Client: The target is an N-acetyltransferase domain-containing protein from Cronobacter sakazakii: MATDGVQPDDLHRRLCERGYSAVVVNANDAPVGFINGDYIDGALHILGVAVKRDCQGMGLGKRLMADAIRHAREKQLTALTLTTFRNVPWNQPFYARLGFSVISEADMPDALARLLDEEAAHGFARDSRCAMRLSL

The starting nanobody is: QVKLQESGGGLVQPGESLTLSCAVSVRTLEFYDLGWYRQAPGKQREMVASIDIFGDTDYLDSVKGRFTVSRDNTKNTVKLQMNSLKPEDTAIYYCNAALVRIDPKLNYWGQGTQVTVSS

Structure prediction before any mutation:
């Protein structure tokens, strides 16, 4: 599998037109993983991470997140953030191994609180969700 | 705001073909898994065909080989080619776009288009 950089093409260009994005391609230059995010209050907020099913279990999610961390450092951002379900055993252990920790309500930035409230408007109860941070 | 508009439904005879189309009002369709669902009267909505952000497809077993889903990310459309239609395919067909994110995906639905296969 080839690791891509930021290279212009229709898919990559469209993914890069707003905020941060990166893709991983196979030997045929076909995308097999992607990550995207937005810049929020000096942090890189990760929105989506996806890996093609027959490529899962090969560490591609970790590689995509490593690229996001590299990018955030190059942009001199202070952290990466994400939102996820509070008590799903698969998600928190994965992000914890990458260095993320849950943000307490006392330390919750207003921008992330607003994102969680918007998720509640889509039916994802506020208390079922959490925000996580990886400080840089 | 994400809006989906289906078209192409109608009344057909058994064995005929229809093409459903769905226009998806987003800037970057590449962020969305796309699909077609159907609901016949008195039944639960069921997935008919899906096509993810990587182009991988899945189909309901009863439509495999007869239906083909495709996407055009530059025209912001997803299509369902329905061949060899049968009376049991009669249903309202709904377009679905699911914004890919860590968890959960955010689903958006069209209003549906009626497909009727005469018996």
């Amino acid at each position: 599998m080839a690791t891509d950089g930021v290279q212009p093409d229709d898919l990559h260009r469209r993914l890069c037109e707003r905020g941060y994005s990166a893709v991983v391609v196979n030997a045929n230059d076909a995308p097999v993983g992607f990550i995207n995010g937005d810049y929020i209050d000096g942090a890189l907020h990760i929105l989506g991470v996806a890996v093609k099913r027959d490529c899962q279990g090969m560490g591609l999610g970790k590689r995509l997140m490593a690229d996001a961390i590299r990018h955030a450092r190059e942009k001199q951002l202070t952290a990466l953030t994400l939102t996820t379900f509070r008590n799903v055993p698969w998600n928190q252990p994965f992000y914890a191994r990458l260095g993320f920790s849950v943000i307490s309500e006392a330390d919750m930035p207003d921008a992330l609180a607003r994102l969680l409230d918007e998720e509640a408007a889509h039916g994802f109860a506020r208390d079922s969700r959490c925000a996580m941070r990886l400080s840089l | 705001q994400v809006k989906l508009q289906e078209s192409g439904g109608g009344l057909v005879q058994p064995g005929e073909s229809l093409t459903l189309s769905c226009a998806v009002s987003v800037r970057t369709l590449e962020f969305y898994d796309l699909g077609w669902y159907r609901q016949a009267p008195g039944k639960q909505r069921e997935m008919v065909a899906s096509i993810d952000i990587f182009g991988d497809t899945d189909y309901l077993d009863s439509v495999k080989g007869r239906f083909t889903v495709s996407r055009d990310n530059t025209k912001n459309t997803v299509k369902l080619q329905m061949n060899s239609l049968k009376p049991e395919d009669t249903a309202i067909y709904y377009c679905n776009a699911a914004l890919v994110r860590i968890d959960p995906k955010l689903n958006y639905w069209g209003q549906g288009t009626q497909v009727t296969v005469s018996s």

Where does it sit?

Consultant: Its CDR1 and CDR2 loops cover target strands around Phe34 and Lys52, while CDR3 reaches Leu47, Phe85 and the helix bearing Glu119. Numbering is sequential along each chain, not by an antibody scheme. All structures and outcomes here are computed predictions, untested by experiment. Each variant is compared with the template, the best design so far.

Client: Binder Glu30 forms a salt bridge with target Arg14. Does E30R tend to improve or spoil binding?

Consultant: It tends to improve predicted binding, and becomes the template. Arg30 finds no lasting partner, so the contacts don't explain the gain.

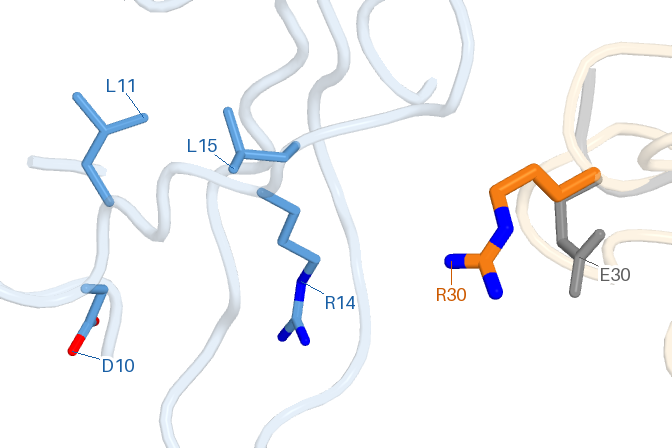
E30R near target Asp10 and Arg14, with the old side chain gray, the new one orange and target residues blue. These views use one predicted model apiece and draw its polar contacts as dashes; the text follows the consensus of the predictions, so the two can differ.

Client: Binder Arg101 pairs with target Glu119, and Ile102 rests against target Ile46, Val49, Leu82 and Tyr95. Does R101K/I102T give better affinity?

Consultant: No, far poorer predicted affinity, with no reliable pose. Threonine may be too small and polar for that hydrophobic pocket, though either mutation could be responsible.

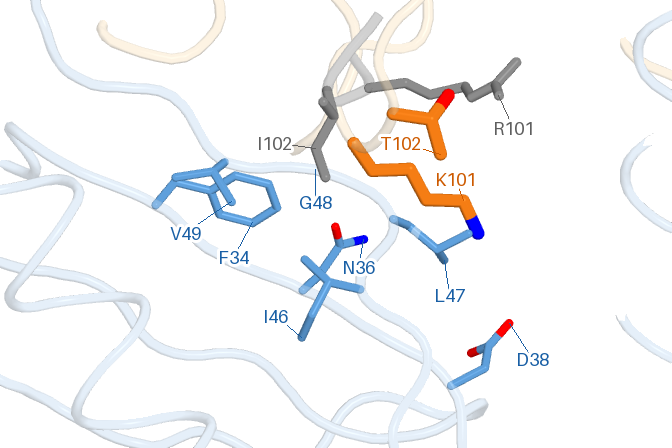
R101K/I102T laid onto the template's pose, near target Ile46, Leu47 and Val49.

Client: Evaluate V100I/N107H. Binder Val100 grazes target Gly48 and Ala50; Asn107 has no regular partner.

Consultant: It probably outperforms the template, and both mutations stay. Ile100 also brushes target Phe34, Leu47 and Val49, while His107 remains unengaged. Better filling at 100 is plausible, but not isolated.

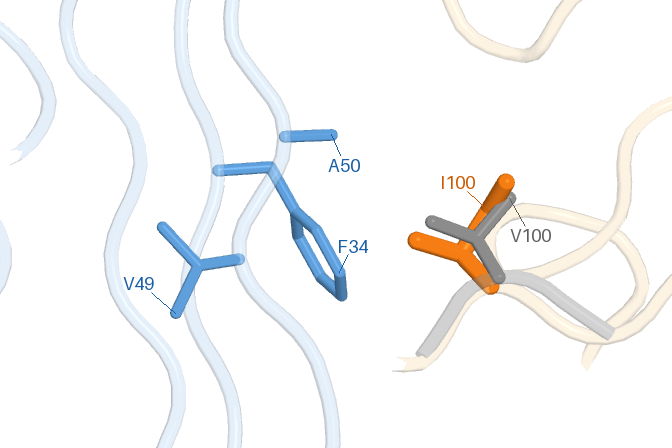
V100I beside target Phe34, Val49 and Ala50.

Client: Does F31L/D58S/I102L improve or spoil binding? Binder Phe31 lies against target Phe34, Asp58 skims target Arg53, and Ile102 occupies the pocket.

Consultant: It is predicted to spoil it badly. Leu31 still meets Phe34, Ser58 loses contact, and Leu102 trades target Ile46 for Val49. Shape may matter as well as hydrophobicity.

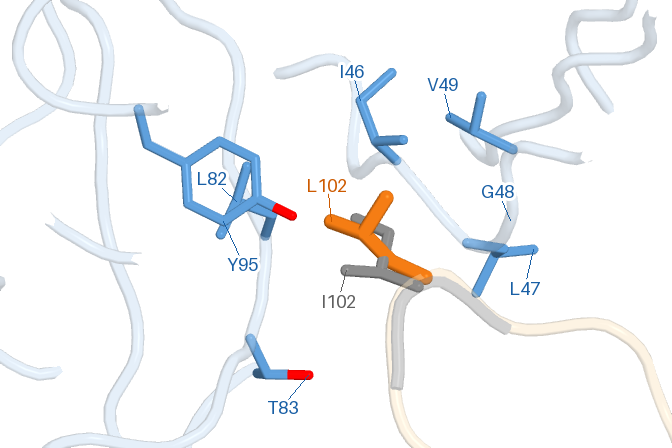
I102L among target Ile46, Val49, Leu82 and Tyr95.

Client: Does R27I/D58S/R101K give better affinity? Binder Arg27 is unengaged, Asp58 skims target Arg53, and Arg101 pairs with target Glu119.

Consultant: No, much poorer expected affinity, without a dependable pose. Both variants containing Lys101 fare this way, suggesting that lysine cannot replace arginine's broad charged group, although neither isolates it.

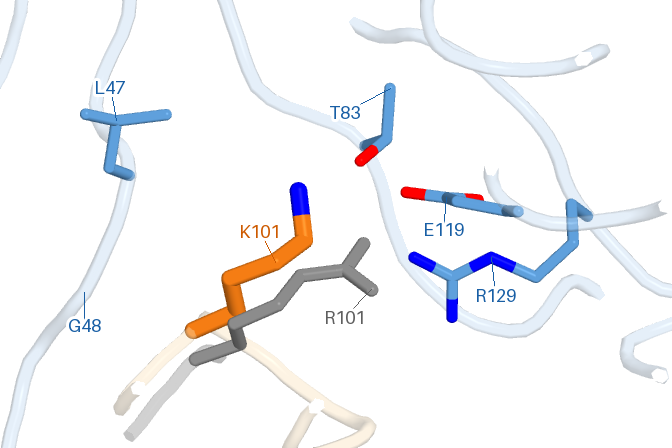
R101K near target Leu47, Glu119 and Arg129.

Client: Evaluate P104I. Binder Pro104 sits against target Phe85 and Phe124.

Consultant: It probably outperforms the template, and is carried forward. Ile104 keeps both rings and adds target Glu119 and Arg129. Binder Arg101 gains a salt bridge to target Glu118 and escapes Arg129's positive charge. A larger side chain and freer backbone may let the loop settle better.

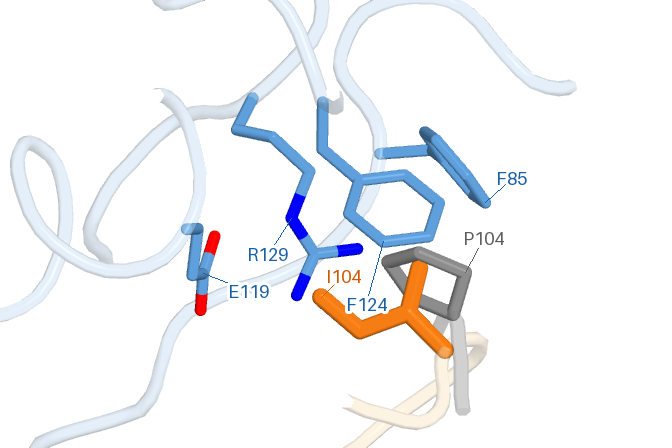
P104I beside target Phe85, Glu119, Phe124 and Arg129.

Client: Does I100Y/I102W/I104N help or harm binding? Binder Ile100 brushes the target's Leu47 strand, Ile102 fills the pocket, and Ile104 covers those rings.

Consultant: It is expected to harm it. Tyr100 meets target Phe34 and Ala50, and Trp102 reaches target Met65 and hydrogen-bonds to Tyr95, but Asn104 retains only Phe124. Binder Asp103 also loses its bond to target Asn91. Those losses may outweigh the added contacts.

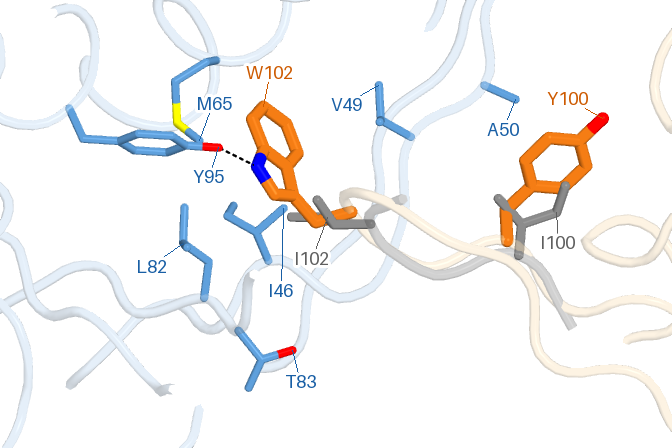
I100Y/I102W among target Ala50, Met65, Leu82 and Tyr95.

Client: Does T28M/I104D raise affinity? Binder Thr28 grazes target Cys16; Ile104 contacts target Phe85, Glu119, Phe124 and Arg129.

Consultant: No, modelled affinity is far poorer. Met28 is unengaged, Asp104 keeps only the rings, and binder Ile102 loses its backbone hydrogen bond to target Leu47. A carboxylate probably sits poorly between aromatic rings and Glu119.

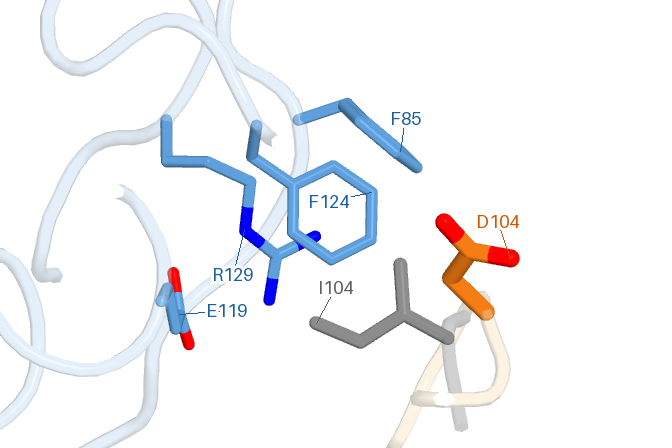
I104D beside target Phe85, Glu119 and Phe124.

Client: Evaluate T28D/L99E/K105S. Binder Thr28 and Lys105 lightly touch target Cys16 and Phe124 respectively; Leu99 has no stable contact.

Consultant: It probably outperforms the template, and all three mutations stay. Asp28 is unengaged, Ser105 still grazes Phe124, and Glu99 approaches the like charge of target Glu118. The benefit may be indirect: binder Arg27 now pairs with target Asp38, while Phe31 and Phe54 gain packing on the target.

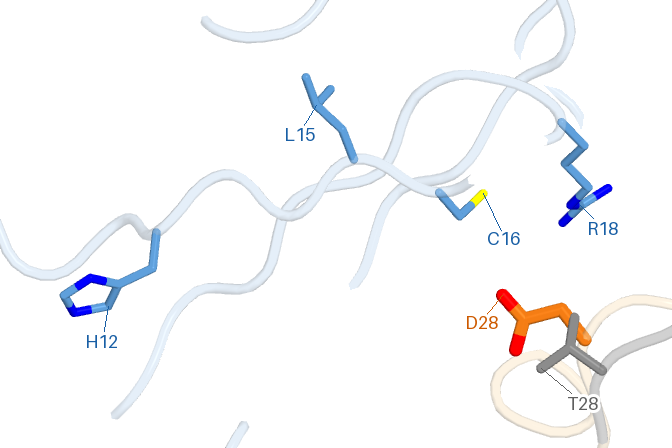
T28D near target His12, Cys16 and Arg18.

Client: Does D56E/S105D improve or spoil binding? Binder Asp56 pairs with target Lys52, and Ser105 grazes target Phe124.

Consultant: It spoils predicted binding severely. Glu56 keeps its salt bridge, but the pose shifts, Asp105 pairs with target Arg53, and binder Arg27 loses target Asp38. The new pairing may favor a poorer placement.

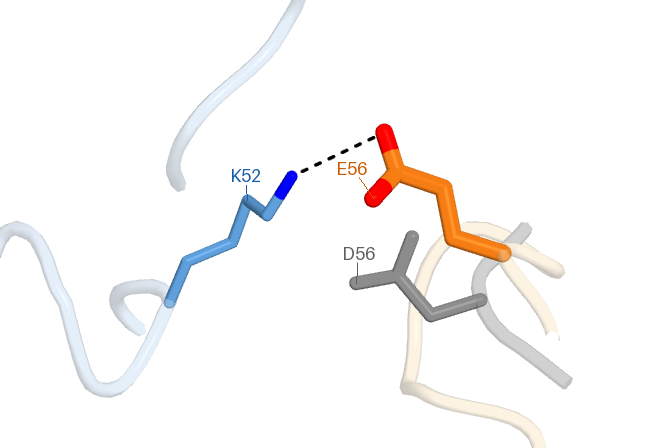
D56E beside target Lys52.

Client: Does R27T/F31M give better affinity? Binder Arg27 contacts target Arg18 and Asp38; Phe31 covers target Ser21, Phe34 and Asn36.

Consultant: No, about equal predicted affinity, so the template stands. Thr27 hydrogen-bonds to Arg18, giving up both a repulsion and a salt bridge, while Met31 exchanges target Ser21 for Gly48. These trades may cancel.

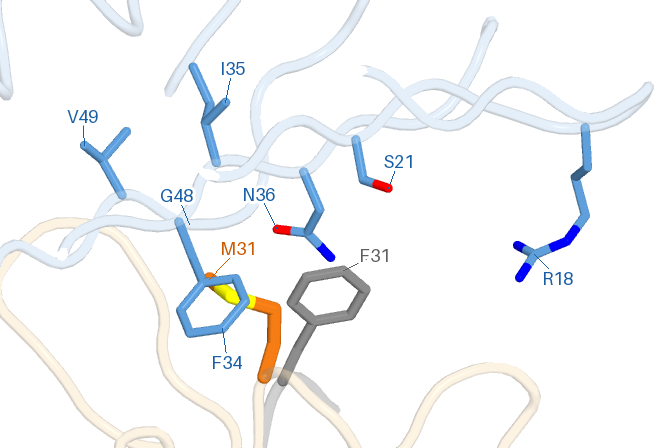
F31M near target Ser21, Phe34, Asn36 and Gly48.

Client: Evaluate R101Y/I102Q/D103T. Binder Arg101 pairs with target Glu118, Ile102 fills the pocket, and Asp103 bonds with target Thr84, Phe85, Asn91 and Arg129.

Consultant: It probably underperforms the template by a wide margin, and its placement is uncertain. Removing both charges while making the pocket residue polar likely strips away the loop's anchors.

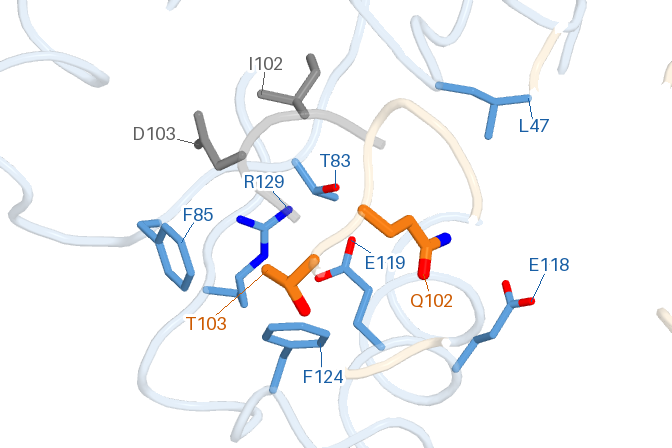
I102Q/D103T laid onto the template's pose, near target Leu47, Phe85 and Arg129.

Client: Does F54I help or harm binding? Binder Phe54 spans target Pro31 through Phe34 and Ala50 through Lys52.

Consultant: It is predicted to harm it. Ile54 loses target Gly33, Ala50 and Val51. A flat ring probably covers the shallow surface over glycine better than a branched chain does.

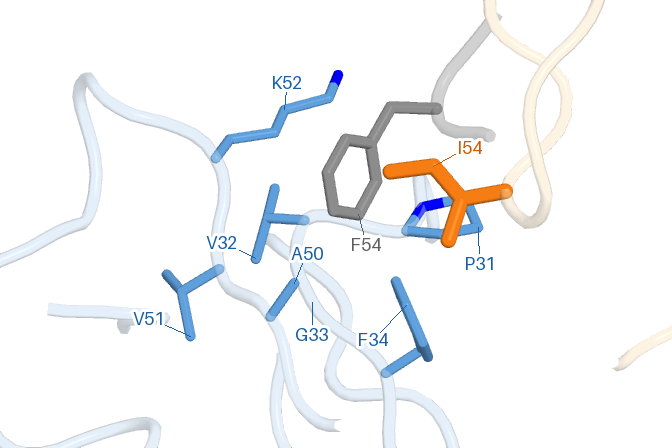
F54I against target Gly33, Phe34, Ala50 and Lys52.

Client: Does I102H raise affinity? Binder Ile102 touches target Ile46, Gly48, Val49, Leu82 and Tyr95.

Consultant: No, computed affinity is poorer. His102 keeps the backbone bond to target Leu47 and hydrogen-bonds to target Tyr95 and the Thr83 backbone, but loses Ile46, Gly48 and Leu82. Polar bonds apparently don't repay the lost hydrophobic packing.

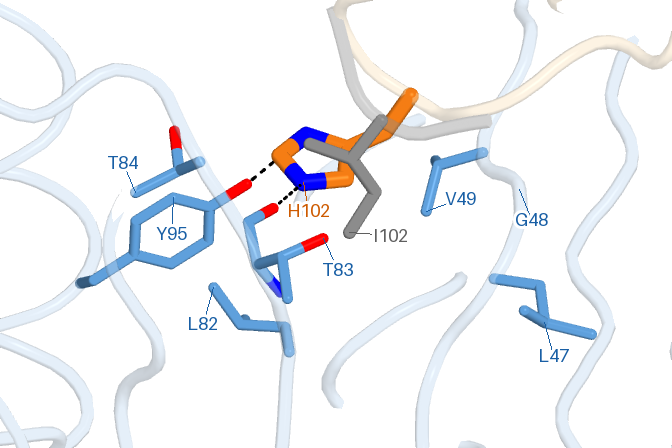
I102H among target Val49, Leu82, Thr83 and Tyr95.

Client: Evaluate F31H/F54H/L106P. Both binder phenylalanines touch target Phe34, and Leu106 meets target Glu118, His122 and Phe124.

Consultant: It probably falls far below the template, with no trustworthy pose. Histidines may be too polar here, and proline may distort CDR3, but their effects can't be separated.

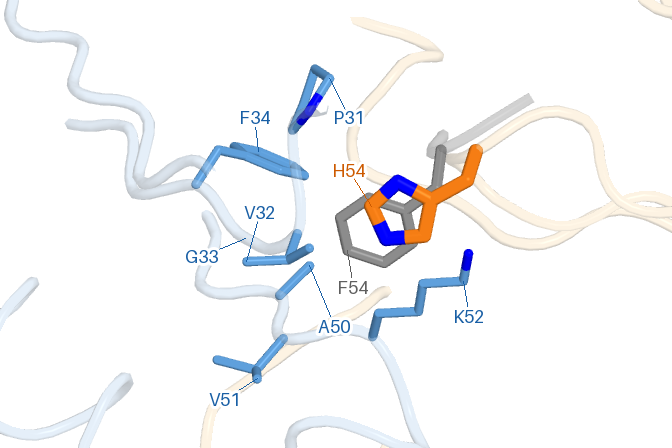
F54H near target Pro31, Phe34 and Lys52.

Client: Does F54W/S105G improve or spoil binding? Binder Phe54 lies over target Gly33 and its neighbors; Ser105 grazes target Phe124.

Consultant: It is expected to spoil it greatly, and no convincing pose emerges. Tryptophan could be too bulky, or glycine could loosen CDR3.

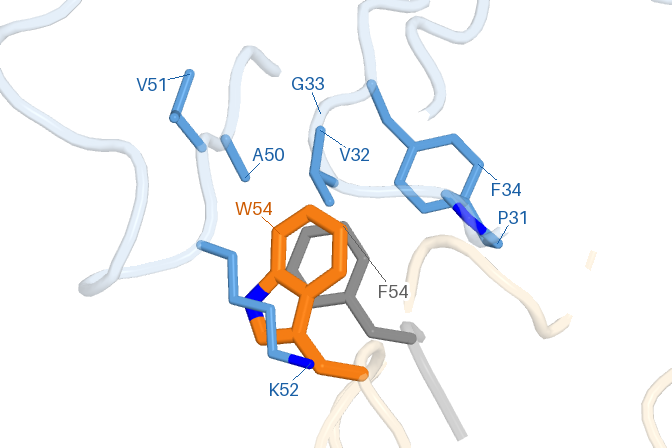
F54W near target Gly33, Ala50 and Lys52.

Client: Does R30Y/D103N/L106I give better affinity? Binder Arg30 skims target Arg14 and Ser21, Asp103 pairs with target Arg129, and Leu106 meets target Glu118, His122 and Phe124.

Consultant: No, far poorer predicted affinity. Tyr30 reaches target Phe34, and Ile106 loses Glu118. Asn103 still bonds to target Thr84 and Asn91, but loses the salt bridge and the bond to target Phe85's backbone. The missing charge is a plausible cause, though not isolated.

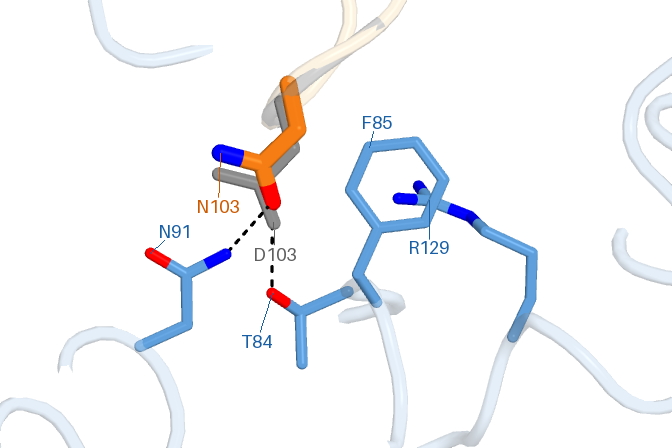
D103N among target Thr84, Phe85, Asn91 and Arg129.

Client: Evaluate R101I. Binder Arg101 lies along target Leu47 and pairs with target Glu118.

Consultant: It probably underperforms the template severely. The pose shifts, Ile101 meets target Phe85, and binder Ile102 loses part of its pocket packing. Arginine's reach and charge seem to hold the loop in place.

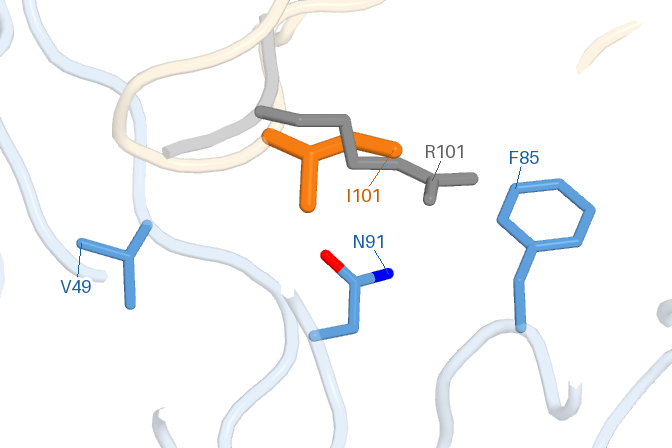
R101I near target Val49, Phe85 and Asn91, with the old binder laid onto the new pose.

Client: Which design is best overall?

Consultant: The one carrying T28D/E30R/L99E/V100I/P104I/K105S/N107H. It is predicted to be far better than the start, with a confidently modelled interface: QVKLQESGGGLVQPGESLTLSCAVSVRDLRFYDLGWYRQAPGKQREMVASIDIFGDTDYLDSVKGRFTVSRDNTKNTVKLQMNSLKPEDTAIYYCNAAEIRIDISLHYWGQGTQVTVSS

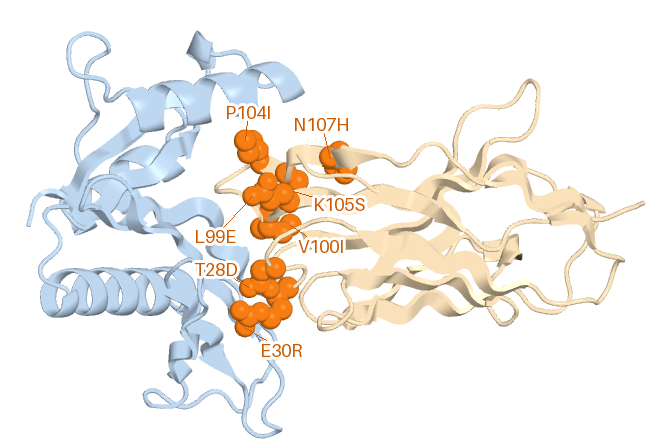
The final complex, with the target pale blue, the binder pale orange and side chains that differ from the start as orange spheres.

Client: What does this target want from a binder?

Consultant: The predictions favor a CDR3 core that alternates charged and hydrophobic side chains. Binder Arg101 reaches the target's acidic helix. Ile102 fills the pocket at target Ile46, Leu82 and Tyr95 while pairing backbones with Leu47. Asp103 bonds with target Thr84, Asn91 and Arg129, and Ile104 covers target Phe85 and Phe124. In CDR2, they favor Phe54's flat ring across the target strands.

Single mutations support the choices at binder positions 54, 101, 102 and 104, and arginine over glutamate at 30. The case for Asp103, Leu106 and phenylalanine or methionine at 31 rests on contacts and combined mutations.

The predictions disfavor replacing binder Arg101, putting polar side chains at 102 or 104, and removing the charge at 103. An added hydrogen bond or salt bridge is unlikely to pay if it costs core packing or displaces the pose.